User: One glutamate, on a helix of ATP synthase subunit delta from Mesorhizobium japonicum, sits among arginine and serine side chains from a nanobody. What does the site around it want from a binder?

Target: MAQSSSPISGVAERYAGSLFELALQANSVAKVESDLNSFEAMLAGSSDLTRLINSPVFSGEEQAKAIAAIADKAGITGLTGNFLRVVARNRRLFAVPGMIKAFRQIAAEHRGETAAEVTSAHELTAAQQTELKAALKSVAGKDVAISVTVDPSLLGGLVVKIGSRQIDTSLKTKLNSLKLALKEVG

Starting nanobody: QVQLVESGGGLVQPGGSLRLSCAASGFTIRDYVMGWYRQAPGKQRELVARFVSGIGESYADSVKGRFTISGDNAKNTVYLQMNSLKPEDTAVYYCNASRYGSGGGGIRYTYWGQGTQVTVSS

Predicted structure:
């Protein structure tokens, strides 16, 4: 039984995010979701497949060949098939269930929403990421897709641009607090 | 520090070809979604092509069949081969690198180059 209660790891998010960005431009997000759902069902129905993705005894090349054969037999081709092979070569197949979860979350957030465009001199710390997400979710009432442009020439602070024209006082206060904290990050 | 340096722009006649290069430093292009965007005068910046090493490429409809994005991991460089150029392709072309952060927060981080001018004119 697949358990989805585990938090999404940063590694899983990176892999799923790369796949999503290609699929989005190719207008194939639905196809990739379908392929990932099929693979997830195969995992739930096969202890041998589950052992394959979790076993340290296979080389990345061996896992890639095995996964490619399984994907081809299941009709999982194109971007999703290539994705599974890359994940195998990087010895990350054990994280595929987390990657599927991350892909669904990214796709759901994208479907729902207005994007928040943020400019910062540096990547945000984990605490700052949490605070920013919470502030935007609090105002929007739902998850907001967040893209951060990293511009080292910015002398600190945070520039936030939201596609919605509705900004309330609570969001401005929370964002000003973030801007002050970011000025102290070198 | 992440840096992206574009080159290869210039003036070319309609129907001509150019090859843009984006040399990356401070990161490995294998780990990022690499892309080309363009911005014509008075227009919004638009996505032209994306590339993820080993996974694939995608293109805007307006350039499919004419433009090819590719990467060379050994040189840490991404290319945009532009064939059959039209006056409508005139723009500043920007290299872009993006990835999701490691904190699990679902935040996408993006880095931009300074741009290279492409002008298609008779």
């Amino acid at each position: 039984m697949a358990q989805s209660s585990s938090p999404i790891s940063g590694v899983a998010e990176r892999y799923a995010g790369s796949l999503f960005e290609l699929a989005l431009q190719a207008n194939s997000v639905a196809k990739v979701e379908s392929d990932l759902n099929s693979f997830e069902a195969m995992l739930a129905g096969s202890s041998d497949l589950t052992r394959l993705i979790n076993s340290p005894v296979f080389s990345g090349e061996e896992q890639a060949k095995a996964i490619a054969a399984i994907a081809d037999k299941a009709g999982i081709t194109g971007l999703t098939g290539n994705f599974l092979r890359v994940v195998a070569r990087n010895r990350r197949l054990f994280a595929v269930p987390g990657m599927i979860k991350a892909f669904r979350q990214i796709a759901a957030e994208h479907r729902g929403e207005t994007a928040a465009e943020v400019t910062s001199a540096h990547e945000l710390t984990a605490a700052q990421q949490t605070e920013l997400k919470a502030a935007l979710k609090s105002v929007a009432g739902k998850d907001v897709a967040i893209s951060v442009t990293v511009d080292p020439s910015l002398l600190g602070g945070l520039v936030v641009k939201i596609g919605s024209r509705q900004i309330d006082t609570s969001l401005k206060t929370k964002l000003n607090s973030l801007k002050l904290a970011l000025k102290e990050v070198g | 520090q992440v840096q992206l340096v574009e080159s290869g722009g210039g003036l070319v006649q309609p129907g001509g070809s150019l090859r843009l290069s984006c040399a990356a430093s401070g990161f490995t292009i294998r780990d990022y979604v690499m892309g080309w965007y363009r911005q014509a005068p008075g227009k919004q910046r638009e996505l032209v092509a994306r590339f993820v090493s080993g996974i694939g490429e995608s293109y805007a409809d307006s350039v499919k069949g004419r433009f090819t994005i590719s990467g060379d991991n050994a040189k840490n460089t991404v290319y945009l081969q532009m064939n059959s150029l039209k006056p409508e392709d005139t723009a500043v072309y920007y290299c872009n690198a993006s990835r999701y952060g490691s904190g699990g927060g679902g935040i996408r981080y993006t880095y931009w180059g300074q741009g290279t001018q492409v002008t298609v004119s008779s």

Expert: That glutamate is target E21, numbering each chain sequentially. The nanobody's CDR2 lies against the target's helices, while CDR3 reaches from there to pair with a target strand. All structures and binding effects here come from computation rather than measurement. Each mutant is compared with the reference, the best design so far.

User: Binder R108 forms a salt bridge with target E21 and hydrogen-bonds to that strand. What does R108→Y do?

Expert: The mutant is a poorer predicted binder, with no reliable placement on the target. Losing the positive charge beside E21 is a likely cause.

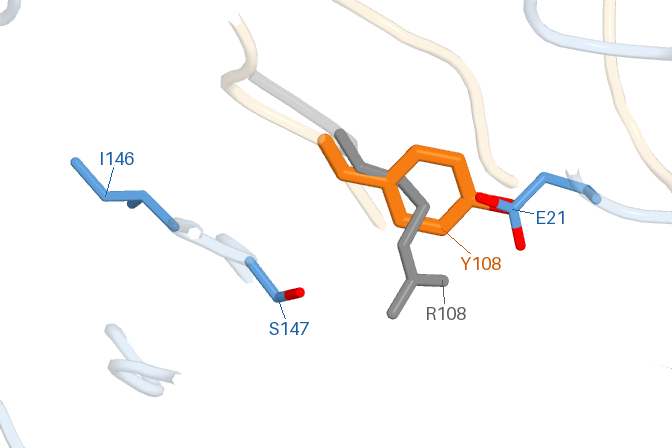
R108→Y, with the old side chain gray, the new one orange, and target E21, I146 and S147 blue. These views use one predicted model apiece and draw its polar contacts as dashes; the description keeps to bonds found in a majority of the models.

User: Binder Y100 rests against target E13, G17 and I106. How about Y100→H?

Expert: This is a poorer predicted binder, and its pose is uncertain. Histidine may be too small or polar to cover the helix where G17 leaves room.

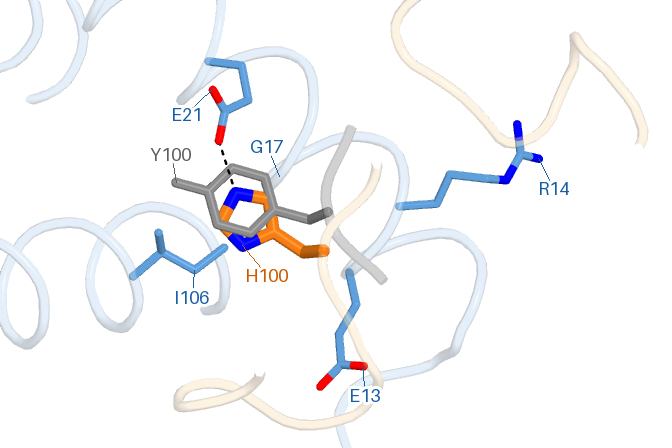
Y100→H beside target E13, G17 and I106.

User: And S98→N, where the serine hydrogen-bonds to target E21?

Expert: It gives a poorer predicted binder. Asparagine only grazes E21, perhaps because its longer side chain cannot reproduce serine's bonding geometry.

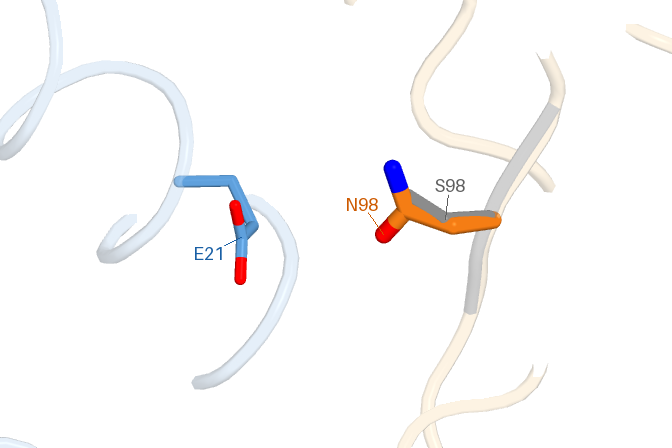
S98→N beside target E21.

User: Binder G105 makes a backbone hydrogen bond to target K133. What follows from G105→N?

Expert: Predicted binding is about the same, so the reference stays. Asparagine keeps that bond and adds one to target Q129, but binder I107 loses touch with target V148, possibly cancelling the gain.

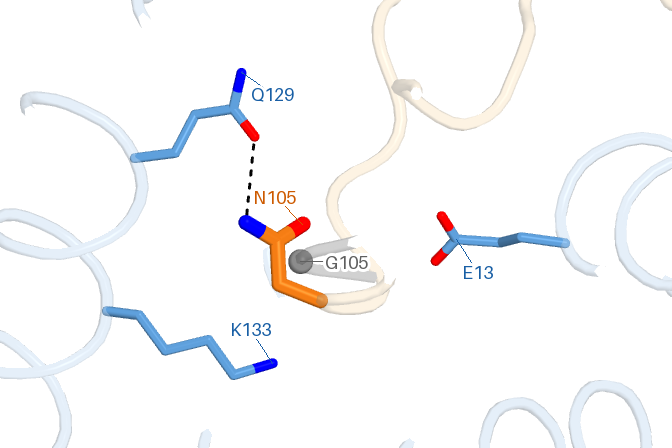
G105→N beside target Q129 and K133.

User: What about Y100→W, at the tyrosine covering target E13, G17 and I106?

Expert: It is a comparable predicted binder and is not kept. Tryptophan lies against G17 and I106, hydrogen-bonding to the G17 backbone and to target E21. A large aromatic ring seems to suit this spot.

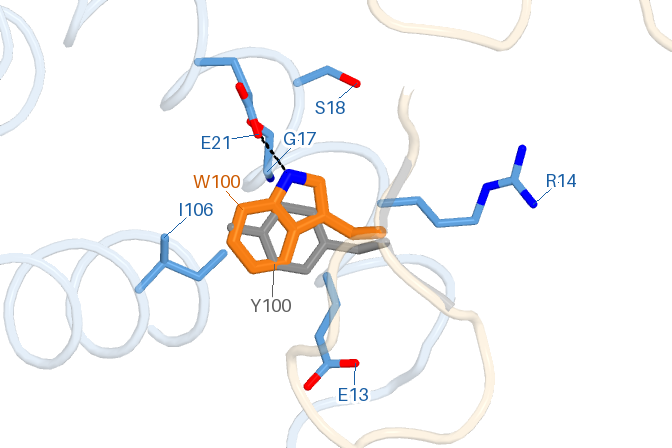
Y100→W beside target G17, E21 and I106.

User: The backbone of binder G106 hydrogen-bonds to target E13. How does G106→D fare?

Expert: The result is a poorer predicted binder. Aspartate forms a salt bridge with target K133 but approaches the negative target E109. Binder Y100 loses its E13 contact, and binder G105 its K133 bond, suggesting a disturbed loop.

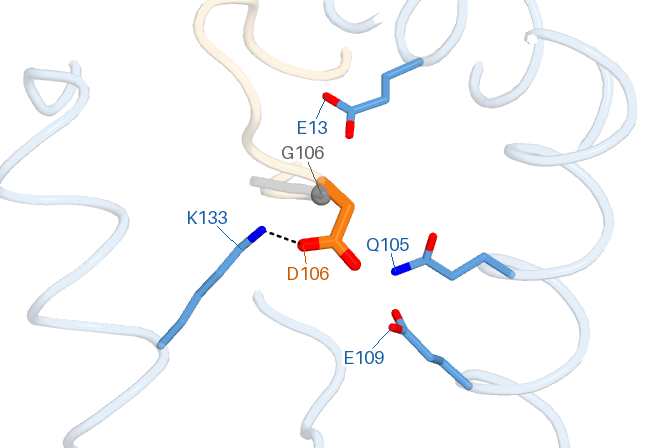
G106→D beside target E13, E109 and K133.

User: Suppose Y100→N replaces the ring over target E13, G17 and I106?

Expert: That makes a poorer predicted binder, with no dependable pose. A small amide probably cannot supply the ring's broad surface.

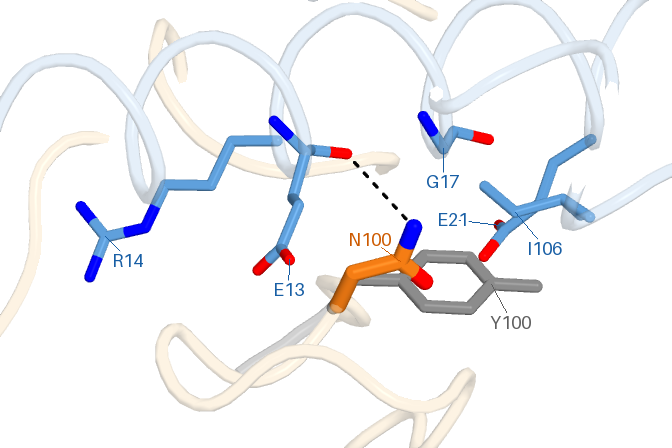
Y100→N beside target E13, G17 and I106.

User: What of G105→Y, at the glycine whose backbone bonds to target K133?

Expert: This mutant is a better predicted binder and becomes the reference. Tyrosine leans on target Q129 and T130 and hydrogen-bonds to T130, while its backbone bonds to target E13 and K133. The added surface against this helix apparently outweighs binder I107 losing target V148.

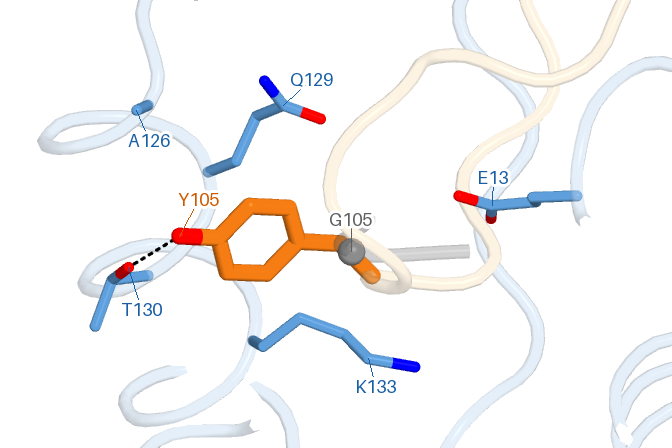
G105→Y beside target E13, Q129, T130 and K133.

User: Binder S58 touches target Q25 and A26 and hydrogen-bonds to Q25. What does S58→A do?

Expert: It yields a better predicted binder, so A58 joins Y105 in the reference. Alanine touches both residues without the side-chain bond. Perhaps that bond did not repay the cost of stripping water from serine's hydroxyl.

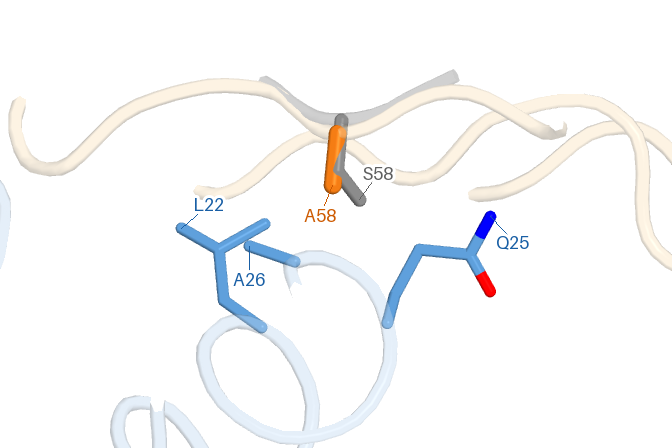
S58→A beside target Q25 and A26.

User: Binder R99 forms a salt bridge with target E123 and lies against the similarly positive target R14. And R99→Y?

Expert: A poorer predicted binder results. Tyrosine touches both and hydrogen-bonds to E123, but the salt bridge goes, and binder Y105 loses its Q129 contact and T130 bond. These losses seem to outweigh the relieved repulsion and new bonds elsewhere.

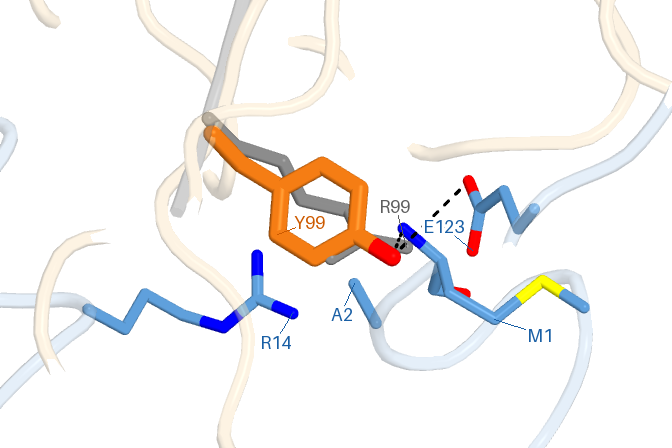
R99→Y beside target R14 and E123.

User: Binder R50 lies along target E21, pairing with its charge and bonding to its backbone. How about R50→K?

Expert: Predicted binding hardly changes, and the reference keeps arginine. Lysine retains only the salt bridge, which suggests that charge is what matters most here.

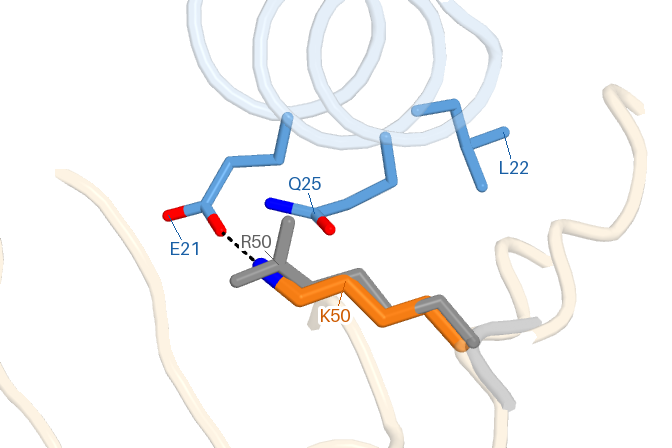
R50→K beside target E21.

User: In this reference, binder Y100 touches target E21 as well as E13, G17 and I106. What happens with Y100→K?

Expert: The mutant is a far poorer predicted binder. Lysine scarcely reaches E21, the nanobody shifts, and binder R50 loses its close fit and backbone bond to E21. Charge apparently cannot replace a large ring here.

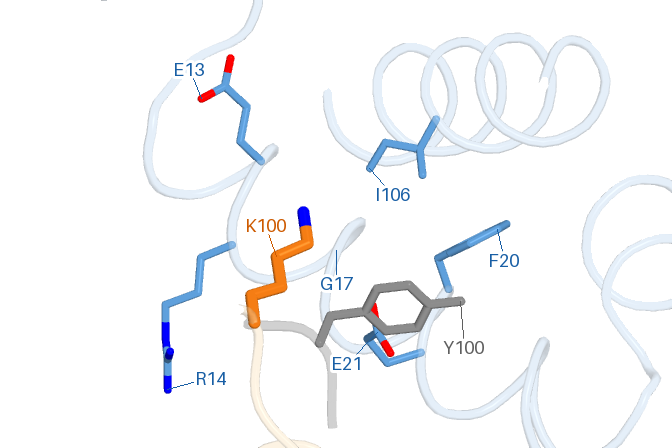
Y100→K beside target E13, G17, E21 and I106.

User: Binder T110 pairs backbone to backbone with target V148 and V150. What about T110→Q?

Expert: It is a better predicted binder, and the swap enters the reference. Glutamine preserves the pairing while touching and hydrogen-bonding to target T149, though binder Y105 loses its backbone bond to E13. The longer side chain probably reinforces the paired strands.

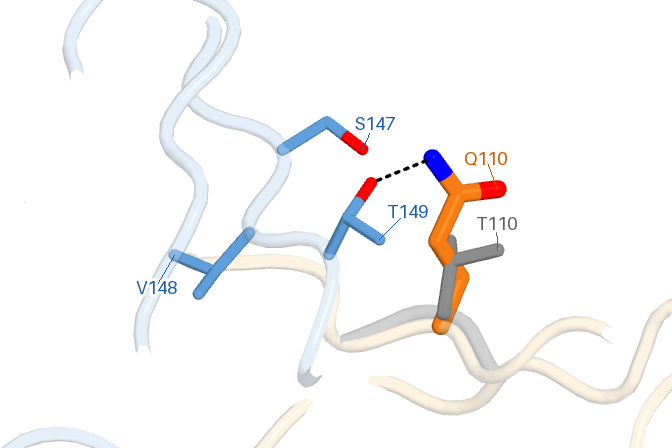
T110→Q beside target V148 and T149.

User: Binder I55 nestles among target L22, F83 and V86, with a backbone bond to N82. How does I55→W fare?

Expert: This gives a far poorer predicted binder. Tryptophan keeps those hydrophobic neighbours and adds target Y15, S18 and L19, but the N82 bond disappears and CDR3 contacts around target E13 rearrange. Its bulk may keep the rest of the nanobody from seating well.

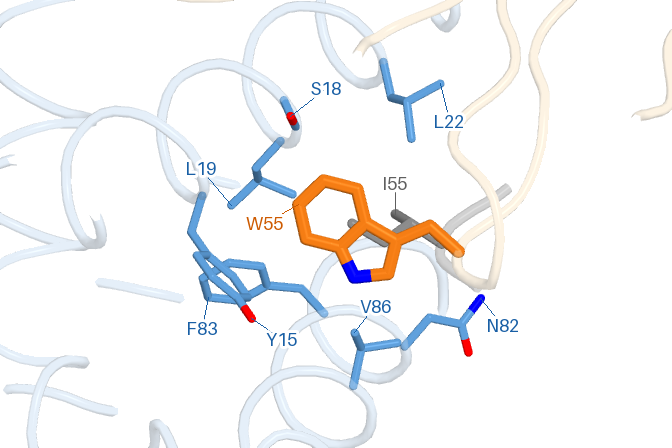
I55→W beside target Y15, L22, N82, F83 and V86.

User: And G106→K, at the glycine bonded to target E13?

Expert: That mutant is a far poorer predicted binder. Lysine touches target Q105 and forms a salt bridge with target E109, but the E13 bond goes, as does binder Y100's contact with E13. Since either charge does harm, the loop probably needs glycine's small size or flexibility.

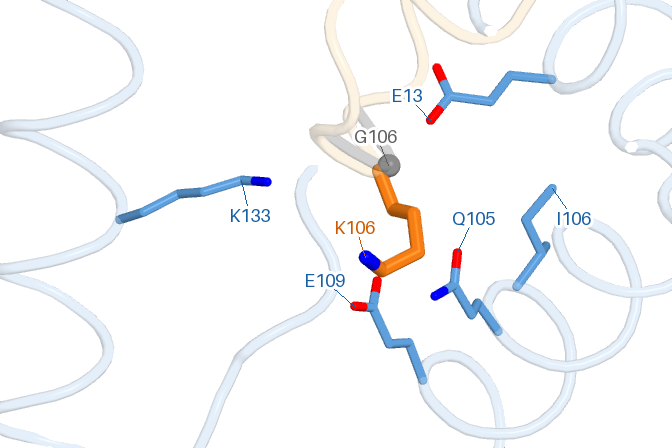
G106→K beside target E13, Q105 and E109.

User: Binder Y105 now rests on target Q129, with its backbone bonded to target K133. What does Y105→D do?

Expert: It makes a poorer predicted binder. Aspartate keeps the bond and touches K133 but leaves Q129, suggesting that a short polar side chain cannot match the ring's coverage.

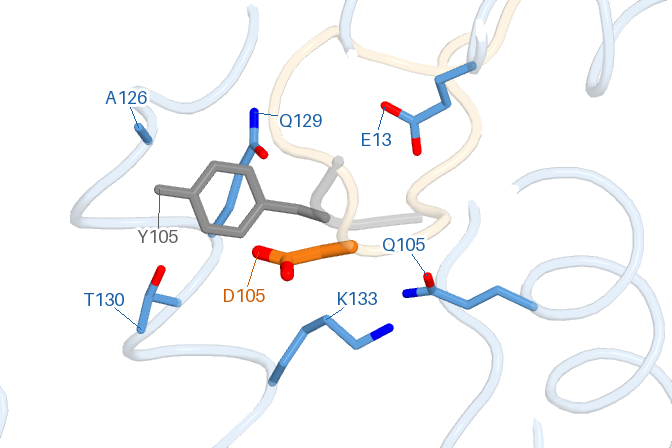
Y105→D beside target Q129 and K133.

User: Which design comes out best overall?

Expert: The reference carrying S58→A, G105→Y and T110→Q is a far better predicted binder than the start, with a confidently modelled interface.

Its sequence: QVQLVESGGGLVQPGGSLRLSCAASGFTIRDYVMGWYRQAPGKQRELVARFVSGIGEAYADSVKGRFTISGDNAKNTVYLQMNSLKPEDTAVYYCNASRYGSGGYGIRYQYWGQGTQVTVSS

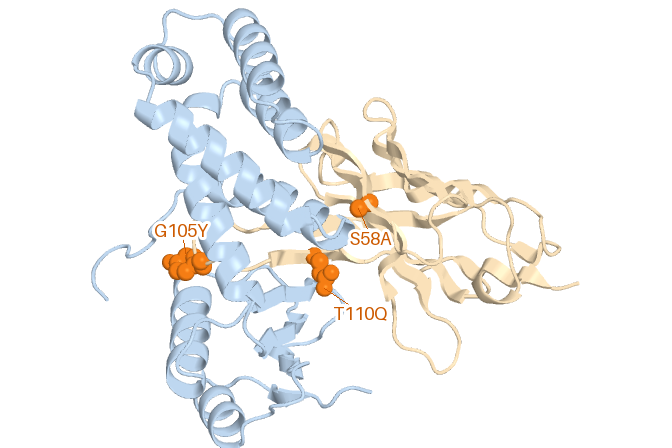
The whole final complex, with the target pale blue, the binder pale orange, and the changed side chains A58, Y105 and Q110 as orange spheres.

User: So what does this target want from a binder?

Expert: The predictions favor surrounding target E21 with binder R108, a positive charge at 50 and a short hydrogen-bonding serine at 98. Against the helices, they favor a large aromatic at binder position 100, tyrosine at 105, alanine at 58 and a moderately sized hydrophobic residue, isoleucine, at 55. Along the target strand from I146 to V150, they favor backbone pairing through binder 108 and 110, with glutamine at 110 reaching target T149.

They disfavor smaller polar or charged residues at 100, either charge in place of G106, aspartate at 105, tryptophan at 55, and trading the salt bridges of R99 or R108 for tyrosine. A new contact seems to help only when the surrounding interface stays largely in place.